# Fitting a helical minibinder to a YdhG-like protein

The starting design is an 85-residue minibinder with four helices, set against a bacterial YdhG-like domain-containing protein. Its fourth helix lies across the target's strands, while its second and third helices reach the neighbouring loops. All structures and outcomes here are computed, with nothing measured in a laboratory.

Target sequence: MYEPKTKPTAVSVESYLAAIESDERRADCEALTAMMSKIAGAPARMWGTSIVGFGSYHYKYDSGHEGDACEVGFSSRKGDISIYLMPGYDEPQVQELLAQLGKHRTGKACLYVKRLRDVQVPVLESLVQHSVNEVRRRYPGH

Starting binder sequence: SLLEILEKKESLTEDEFFKYLEQFEKEFKKAMKNAKSKKERKAVRKEFQKAHDKLVDFEKQLGFGLIHAIDLQVLLEEAADADAD

On the fourth helix, binder Ile70 and Val74 cover target Ile51, Tyr84 and Met86, and binder Glu77 and Asp81 pair with target Arg77. In the loop before that helix, binder Leu66 forms a backbone hydrogen bond with target Met86. The second helix meets target Tyr2, and the third meets target Lys108.

Each variant changes the binder and is compared with the template, the best design so far.

## 1. V56E + I70A

What happens when a third-helix valine becomes acidic and a fourth-helix isoleucine shrinks?

Prediction: V56E + I70A scores far below the template and is dropped. Binder Glu56 rests against target Lys108, as valine does. Binder Ala70 gives up isoleucine's packing on target Tyr84 and Met86 and only grazes Ala109. Lost hydrophobic cover could contribute, as could another acid near binder Asp53 and Asp57, but this pair cannot separate the two.

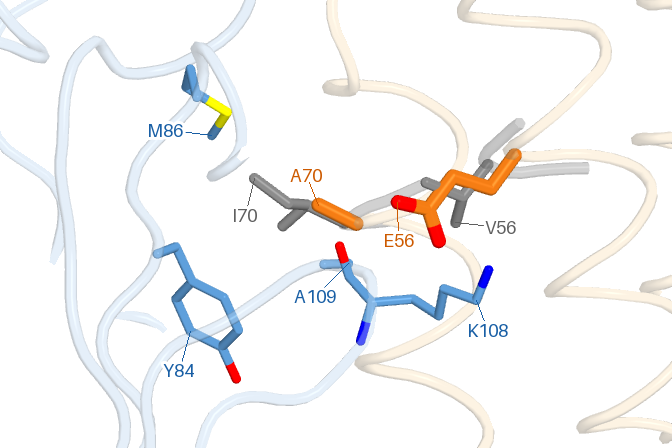
V56E + I70A, with old side chains in gray, new ones in orange, and target Tyr84, Met86, Lys108 and Ala109 in blue. Throughout, dashed lines are the polar contacts of just the one model drawn; the text follows the consensus of the predictions, so the two can differ.

## 2. I70A + E77D

How does the same alanine fare beside a shorter acid at position 77?

Prediction: With I70A + E77D, predicted binding is about unchanged, and the template stays. Binder Asp77 still reaches target Arg77 and Tyr112, but loses the salt bridge and the hydrogen bonds to Ser82 and Tyr84. Binder Ala70 again makes little contact. Its tolerance here suggests that the previous loss involves V56E, alone or in combination.

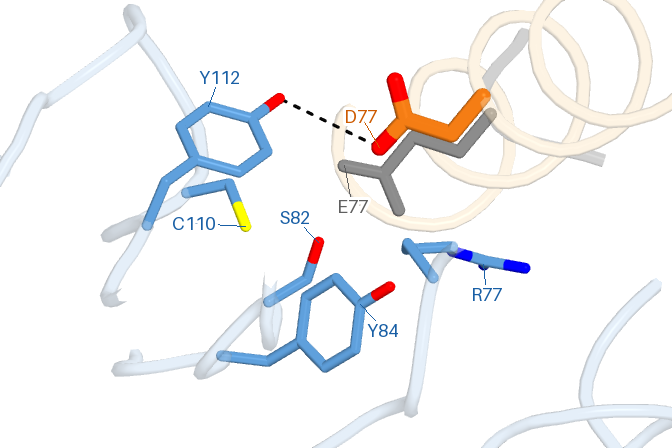
E77D beside target Arg77, Ser82, Tyr84 and Tyr112.

## 3. I67L + I70P + E78N

What follows from placing leucine, proline and asparagine in the fourth helix?

Prediction: I67L + I70P + E78N scores about level with the template and is not kept. Binder position 67 loses target Tyr57, Tyr59 and Tyr139, and position 70 loses target Tyr84 and Met86. Binder Asn78 hydrogen-bonds to target Arg77 in place of Thr49 and Ser50. The contacts do not explain why so much lost packing costs so little.

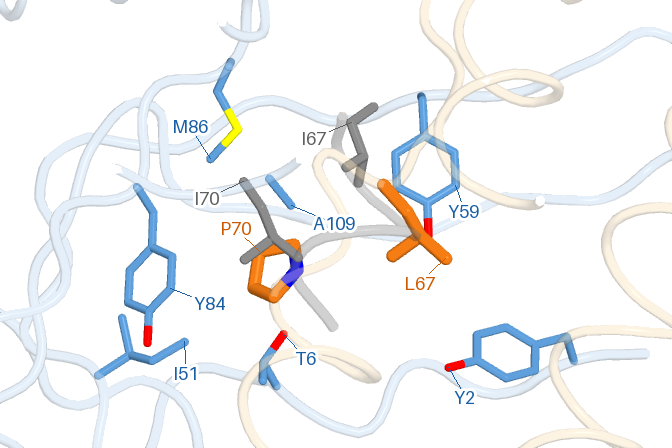
I67L + I70P near target Tyr59, Tyr84 and Met86.

## 4. F64L

Does the loop before the fourth helix need an aromatic ring?

Prediction: F64L leaves predicted binding much the same, so the template stands. Binder Leu64 lies against target Tyr61 as phenylalanine does, and its backbone hydrogen bond moves from target Tyr139 to Tyr61. Nearby, binder Leu66 loses its hold on target Met86. An aliphatic side chain appears able to stand in for the ring.

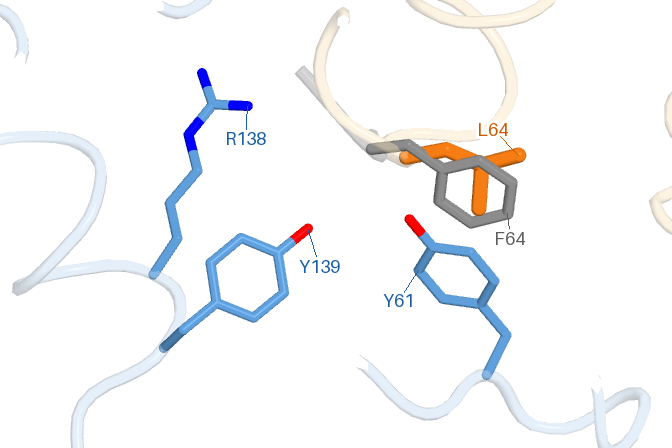
F64L with target Tyr61, Arg138 and Tyr139.

## 5. K29E + D71N

What comes of reversing one charge and removing another near the target's N-terminal stretch?

Prediction: K29E + D71N is predicted to improve binding and becomes the template. Binder Lys29 sits close to the like charge of target Lys5, whereas Glu29 merely brushes that residue. Binder Asn71 hydrogen-bonds to and rests on target Thr6, giving up aspartate's contacts with Tyr2, Pro4 and Lys5. Binder Glu25 trades its salt bridge with target Lys5 for a hydrogen bond and packing with Tyr2. Relief of repulsion may help, though neither change is tested alone.

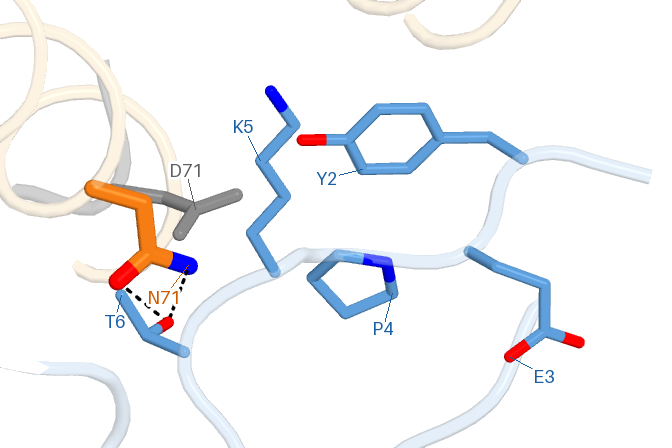
D71N beside target Tyr2, Pro4, Lys5 and Thr6.

## 6. I70A + V74R

What if alanine at 70 comes with an arginine one helical turn away?

Prediction: For I70A + V74R, predicted binding is far weaker, and both changes are discarded. Binder Val74 sits on target Ile51 and Tyr84; arginine keeps Ile51 and hydrogen-bonds to target Thr6, but leaves Tyr84. Binder Ala70 scarcely reaches that ring either. Since I70A is tolerated in variant 2, a long, charged side chain on this hydrophobic patch is the likelier cause.

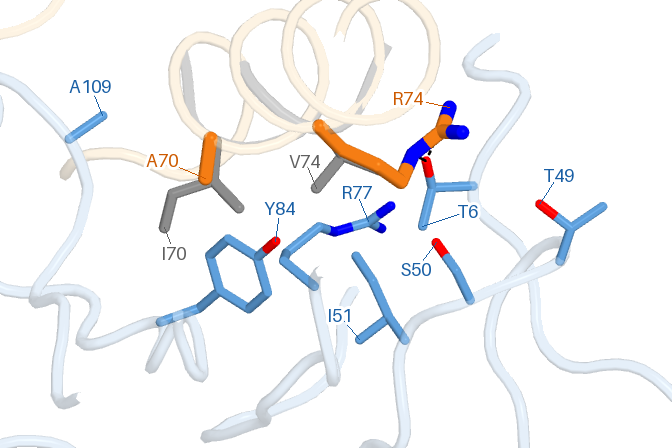
I70A + V74R near target Thr6, Ile51, Tyr84 and Ala109.

## 7. F64L

Does leucine at 64 behave differently on the current template?

Prediction: F64L again scores about even and is left out. Either side chain rests on target Tyr61, while binder Ile67 moves from target Tyr57 to Ala69 and Met86. The two hydrophobic residues seem to serve this spot equally well.

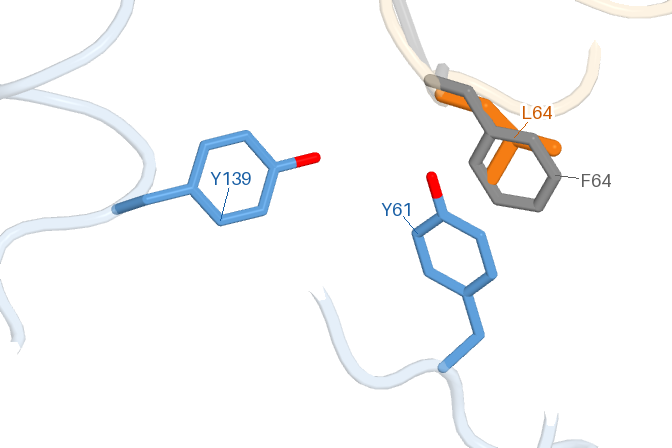
F64L alongside target Tyr61 and Tyr139.

## 8. H68N + V74Y

How does the fourth helix respond to a smaller residue at 68 and a larger one at 74?

Prediction: H68N + V74Y is predicted to bind worse and is set aside. Binder Asn68 preserves histidine's hydrogen bond to target Tyr61 but loses its packing on Tyr59. Binder Tyr74 touches target Thr6 and Ile51 and hydrogen-bonds to Thr49, yet, like arginine, it leaves Tyr84. The new polar contacts may not repay the packing lost at the two positions.

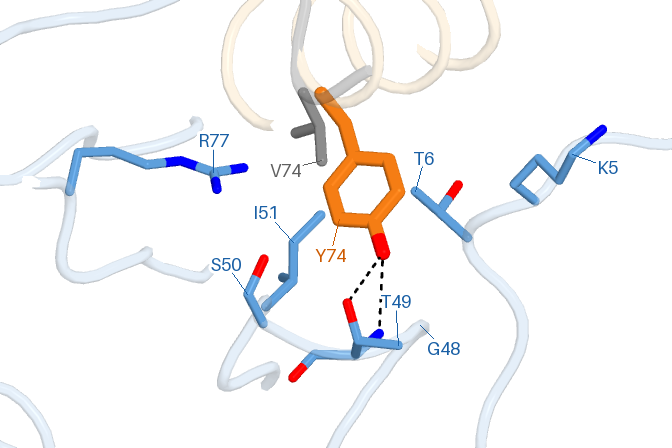
V74Y among target Thr6, Thr49, Ser50 and Ile51.

## 9. E59S

What does serine do in place of a third-helix glutamate?

Prediction: E59S scores above the template and is carried forward. Neither residue has a lasting contact with the target. Binder Ile67 shifts from target Tyr57 to Ala69 and Met86, but the same shift brings no gain in variant 7, so the contacts leave this result unexplained.

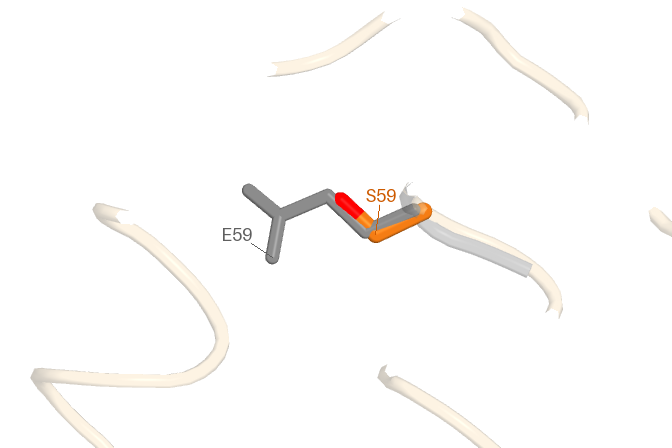
E59S, with no target residue near enough to draw.

## 10. E4K

Does a charge reversal in the first helix matter?

Prediction: E4K has little effect on predicted binding and is not adopted. Binder position 4 makes no steady contact with the target as either glutamate or lysine, which probably explains the indifference.

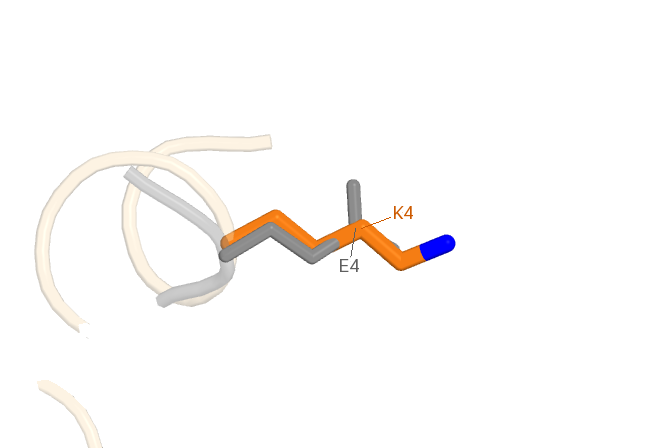
E4K, with no target residue close enough to show.

## 11. E77P

What happens when proline replaces the glutamate at 77?

Prediction: E77P is predicted to impair binding severely, and the template keeps glutamate. Binder Glu77 forms a salt bridge with target Arg77 and hydrogen bonds with Ser82 and Tyr112; proline holds none of them. The pose shifts, separating binder Lys60 from target Asp90 and breaking the backbone bond between binder Leu66 and target Met86. Proline lacks both a carboxylate and the amide hydrogen a helix uses, so it may disturb the helix as well as the polar network.

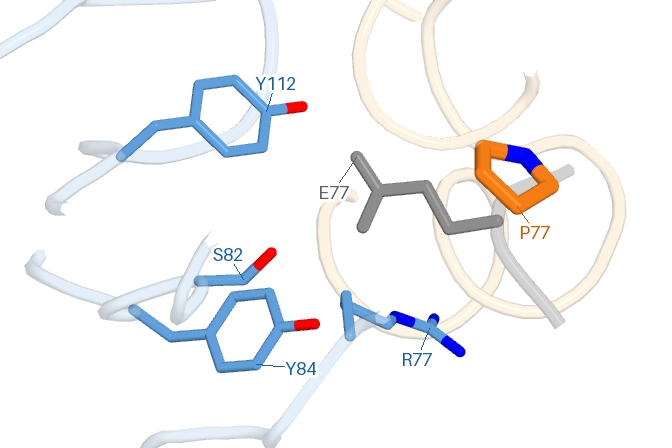
E77P facing target Arg77, Ser82, Tyr84 and Tyr112.

## 12. I67P

And what does proline do at the start of that same helix?

Prediction: I67P scores about the same as the template, which stays. Binder Ile67 packs against target Ala69 and Met86, while proline only skims these and Tyr57. Proline generally fits a helix's first turn, where its missing amide hydrogen is not needed, and the isoleucine's packing appears dispensable.

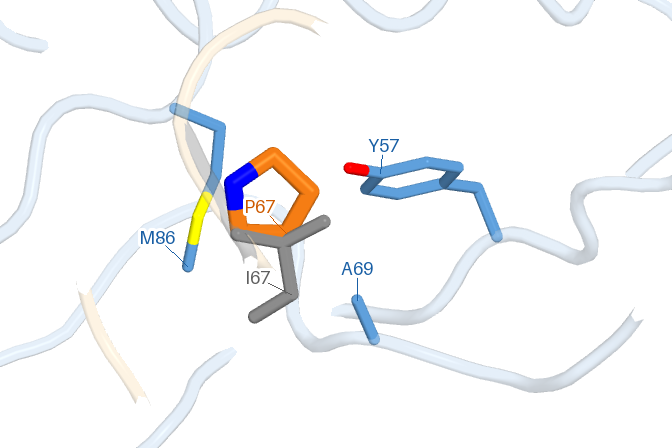
I67P near target Tyr57, Ala69 and Met86.

## 13. V56A + F64L + I67P

What if that proline joins leucine at 64 and alanine at 56?

Prediction: V56A + F64L + I67P is predicted to bind better, and all three changes enter the template. Binder Ala56 still touches target Lys108, and binder Leu64 still touches target Tyr61, while binder Pro67 makes only glancing contact. Binder Asp57 gains packing on target Lys108, as does binder Glu14 on target Tyr61. Smaller side chains may let their neighbours settle closer. F64L and I67P are each neutral alone, so the gain could come from V56A or from the combination.

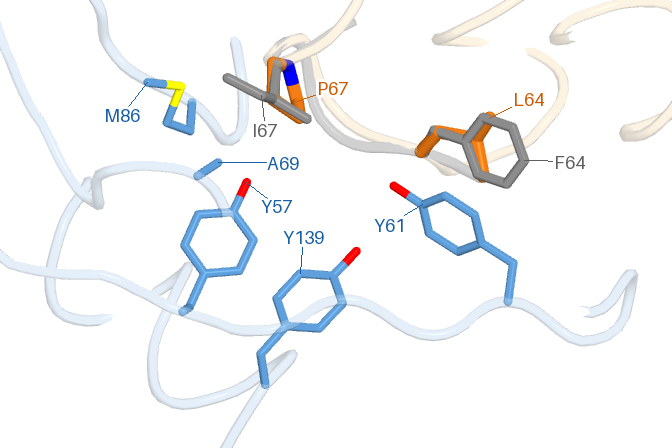
F64L + I67P with target Tyr57, Tyr61, Ala69 and Met86.

## 14. M32I + L66P + V74R

How does a loop proline fare alongside isoleucine at 32 and arginine at 74?

Prediction: M32I + L66P + V74R scores far below the template and is dropped. No reliable pose emerges, so its contacts cannot be read. In the template, binder Met32 has no steady target contact, while binder Leu66 bonds to the backbone of target Met86 and nestles against Gly88, Tyr89 and Ala109. Proline could disrupt that backbone pairing, and arginine again replaces the valine on target Ile51 and Tyr84. Either or both may be responsible.

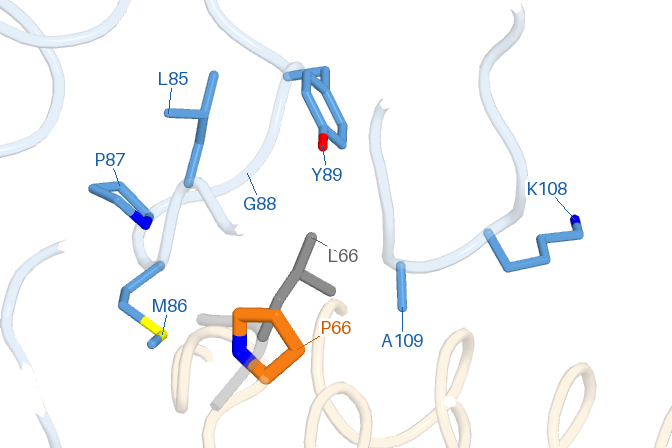
L66P, laid onto the template's pose, near target Met86, Gly88, Tyr89 and Ala109.

## 15. I70A + Q73E + E77D

What happens when the pair from variant 2 returns with an acid at 73?

Prediction: I70A + Q73E + E77D weakens predicted binding and is not kept. Binder Glu73 stays on target Cys110 and adds a hydrogen bond to Tyr112. Binder Asp77 retains the salt bridge with target Arg77 but loses Ser82 and Tyr112, and binder Ala70 largely uncovers target Tyr84, Met86 and Ala109. The shorter side chains may cost more on this template, or the added acid may be unfavourable.

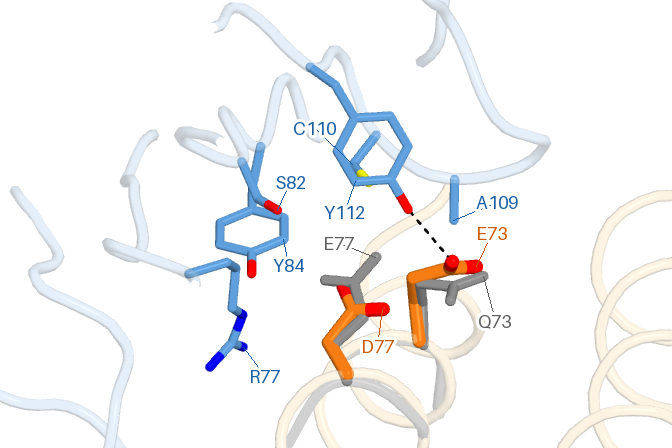
Q73E + E77D beside target Arg77, Ser82, Cys110 and Tyr112.

## 16. A43K + L64K

What do lysines bring to the third helix and the loop after it?

Prediction: A43K + L64K is predicted to bind much worse, leaving the template as it is. Binder position 43 has no steady target contact either way. Binder Lys64 still lies on target Tyr61, but binder Leu66 loses its backbone bond to target Met86, and binder Asp15 and Glu22 lose target His65 and Tyr2, respectively. A charge at 64 may unsettle the loop, although variant 4 loses the same backbone bond without penalty.

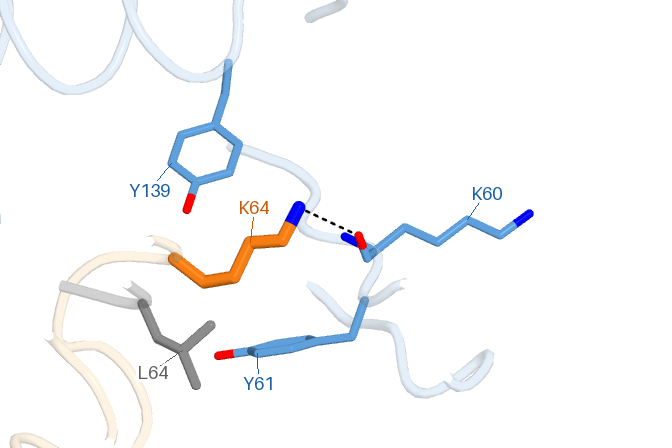
L64K near target Lys60, Tyr61 and Tyr139.

## 17. E10G + L21A + F48A

What is the effect of trimming three side chains outside the fourth helix?

Prediction: E10G + L21A + F48A scores roughly level with the template and is not carried forward. Binder positions 10 and 48 have no steady target contact before or after. Binder Ala21 hardly reaches target Tyr2, which leucine packs against. That contact may be expendable because binder Phe18, Glu22 and Glu25 also meet this tyrosine.

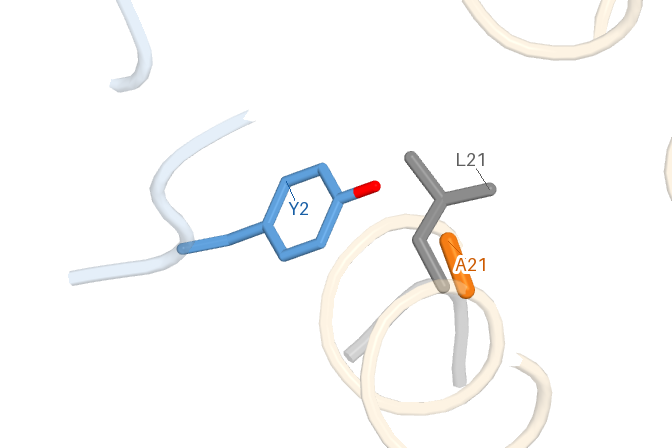
L21A next to target Tyr2.

## 18. L64A + L66A + A84Y

What if both loop leucines shrink while a tyrosine appears near the binder's C-terminus?

Prediction: L64A + L66A + A84Y is predicted to impair binding and is discarded. Binder Ala64 stays on target Tyr61 and adds a backbone hydrogen bond. Binder Ala66 touches target Met86 and Pro87, but loses leucine's backbone bond and its packing on Gly88, Tyr89 and Ala109. Binder Tyr84 reaches target Gly79 as well as Lys78. A looser fit around binder position 66 plausibly outweighs these additions.

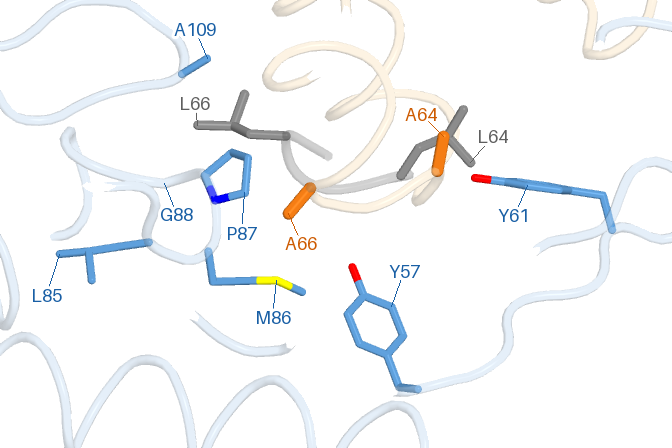
L64A + L66A with target Tyr61, Met86, Pro87, Gly88 and Ala109.

## 19. D53S

Does position 53 in the third helix need its negative charge?

Prediction: With D53S, predicted binding holds about steady, and the template is retained. Binder Ser53 touches target Lys108 as aspartate does, though binder Asp57 loses its packing there. The template's salt bridge to that lysine comes from Asp57, which may be why the charge at 53 matters little.

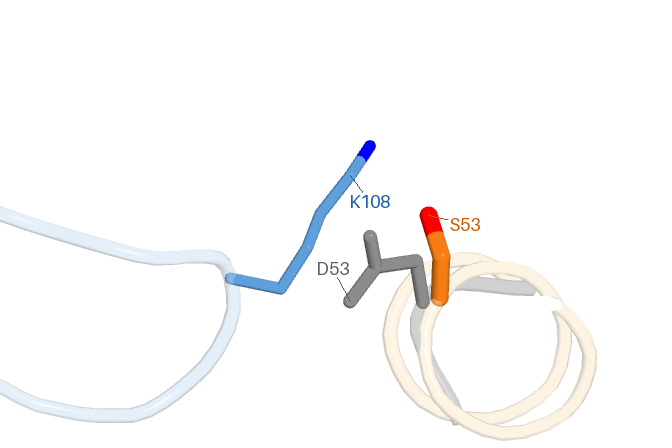
D53S beside target Lys108.

## What this target wants from a binder

The best design overall is variant 13, which carries K29E + V56A + E59S + F64L + I67P + D71N. It is predicted to bind far better than the start, and its interface is modelled with confidence.

Final binder sequence: SLLEILEKKESLTEDEFFKYLEQFEKEFEKAMKNAKSKKERKAVRKEFQKAHDKLADFSKQLGLGLPHAINLQVLLEEAADADAD

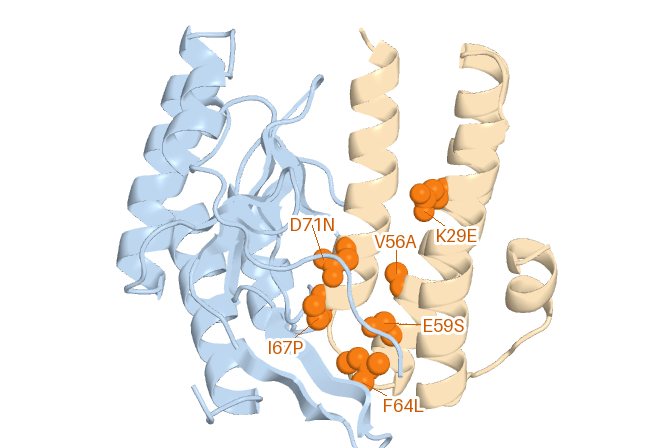
The final complex, with the target in pale blue, the binder in pale orange and the side chains that differ from the start as orange spheres.

The predictions favor a fourth helix with compact hydrophobic residues followed by acids. Binder Val74 fits target Ile51 and Tyr84, supported by binder Ile70, whose replacement is sometimes tolerated. Binder Glu77 has the charge and reach to join target Arg77, Ser82 and Tyr112, while binder Asp81 and Asp85 pair with target Arg77 and Lys78.

In the preceding loop, they favor binder Leu66, with its backbone bonded to target Met86, and a hydrophobic residue at binder position 64 against target Tyr61. On the flanks, the best design sets a small Ala56 and an acidic Asp57 against target Lys108, surrounds target Tyr2 with its second helix, offers Asn71 to target Thr6, and no longer points Lys29 toward target Lys5. Serine at binder position 59 is predicted to help for reasons the contacts do not reveal.

Proline is tolerated at the start of the fourth helix but strongly disfavored at binder position 77. The other warnings come from combined changes and are less certain: the predictions argue against arginine or tyrosine at 74, proline or alanine at 66, lysine at 64 and glutamate at 56.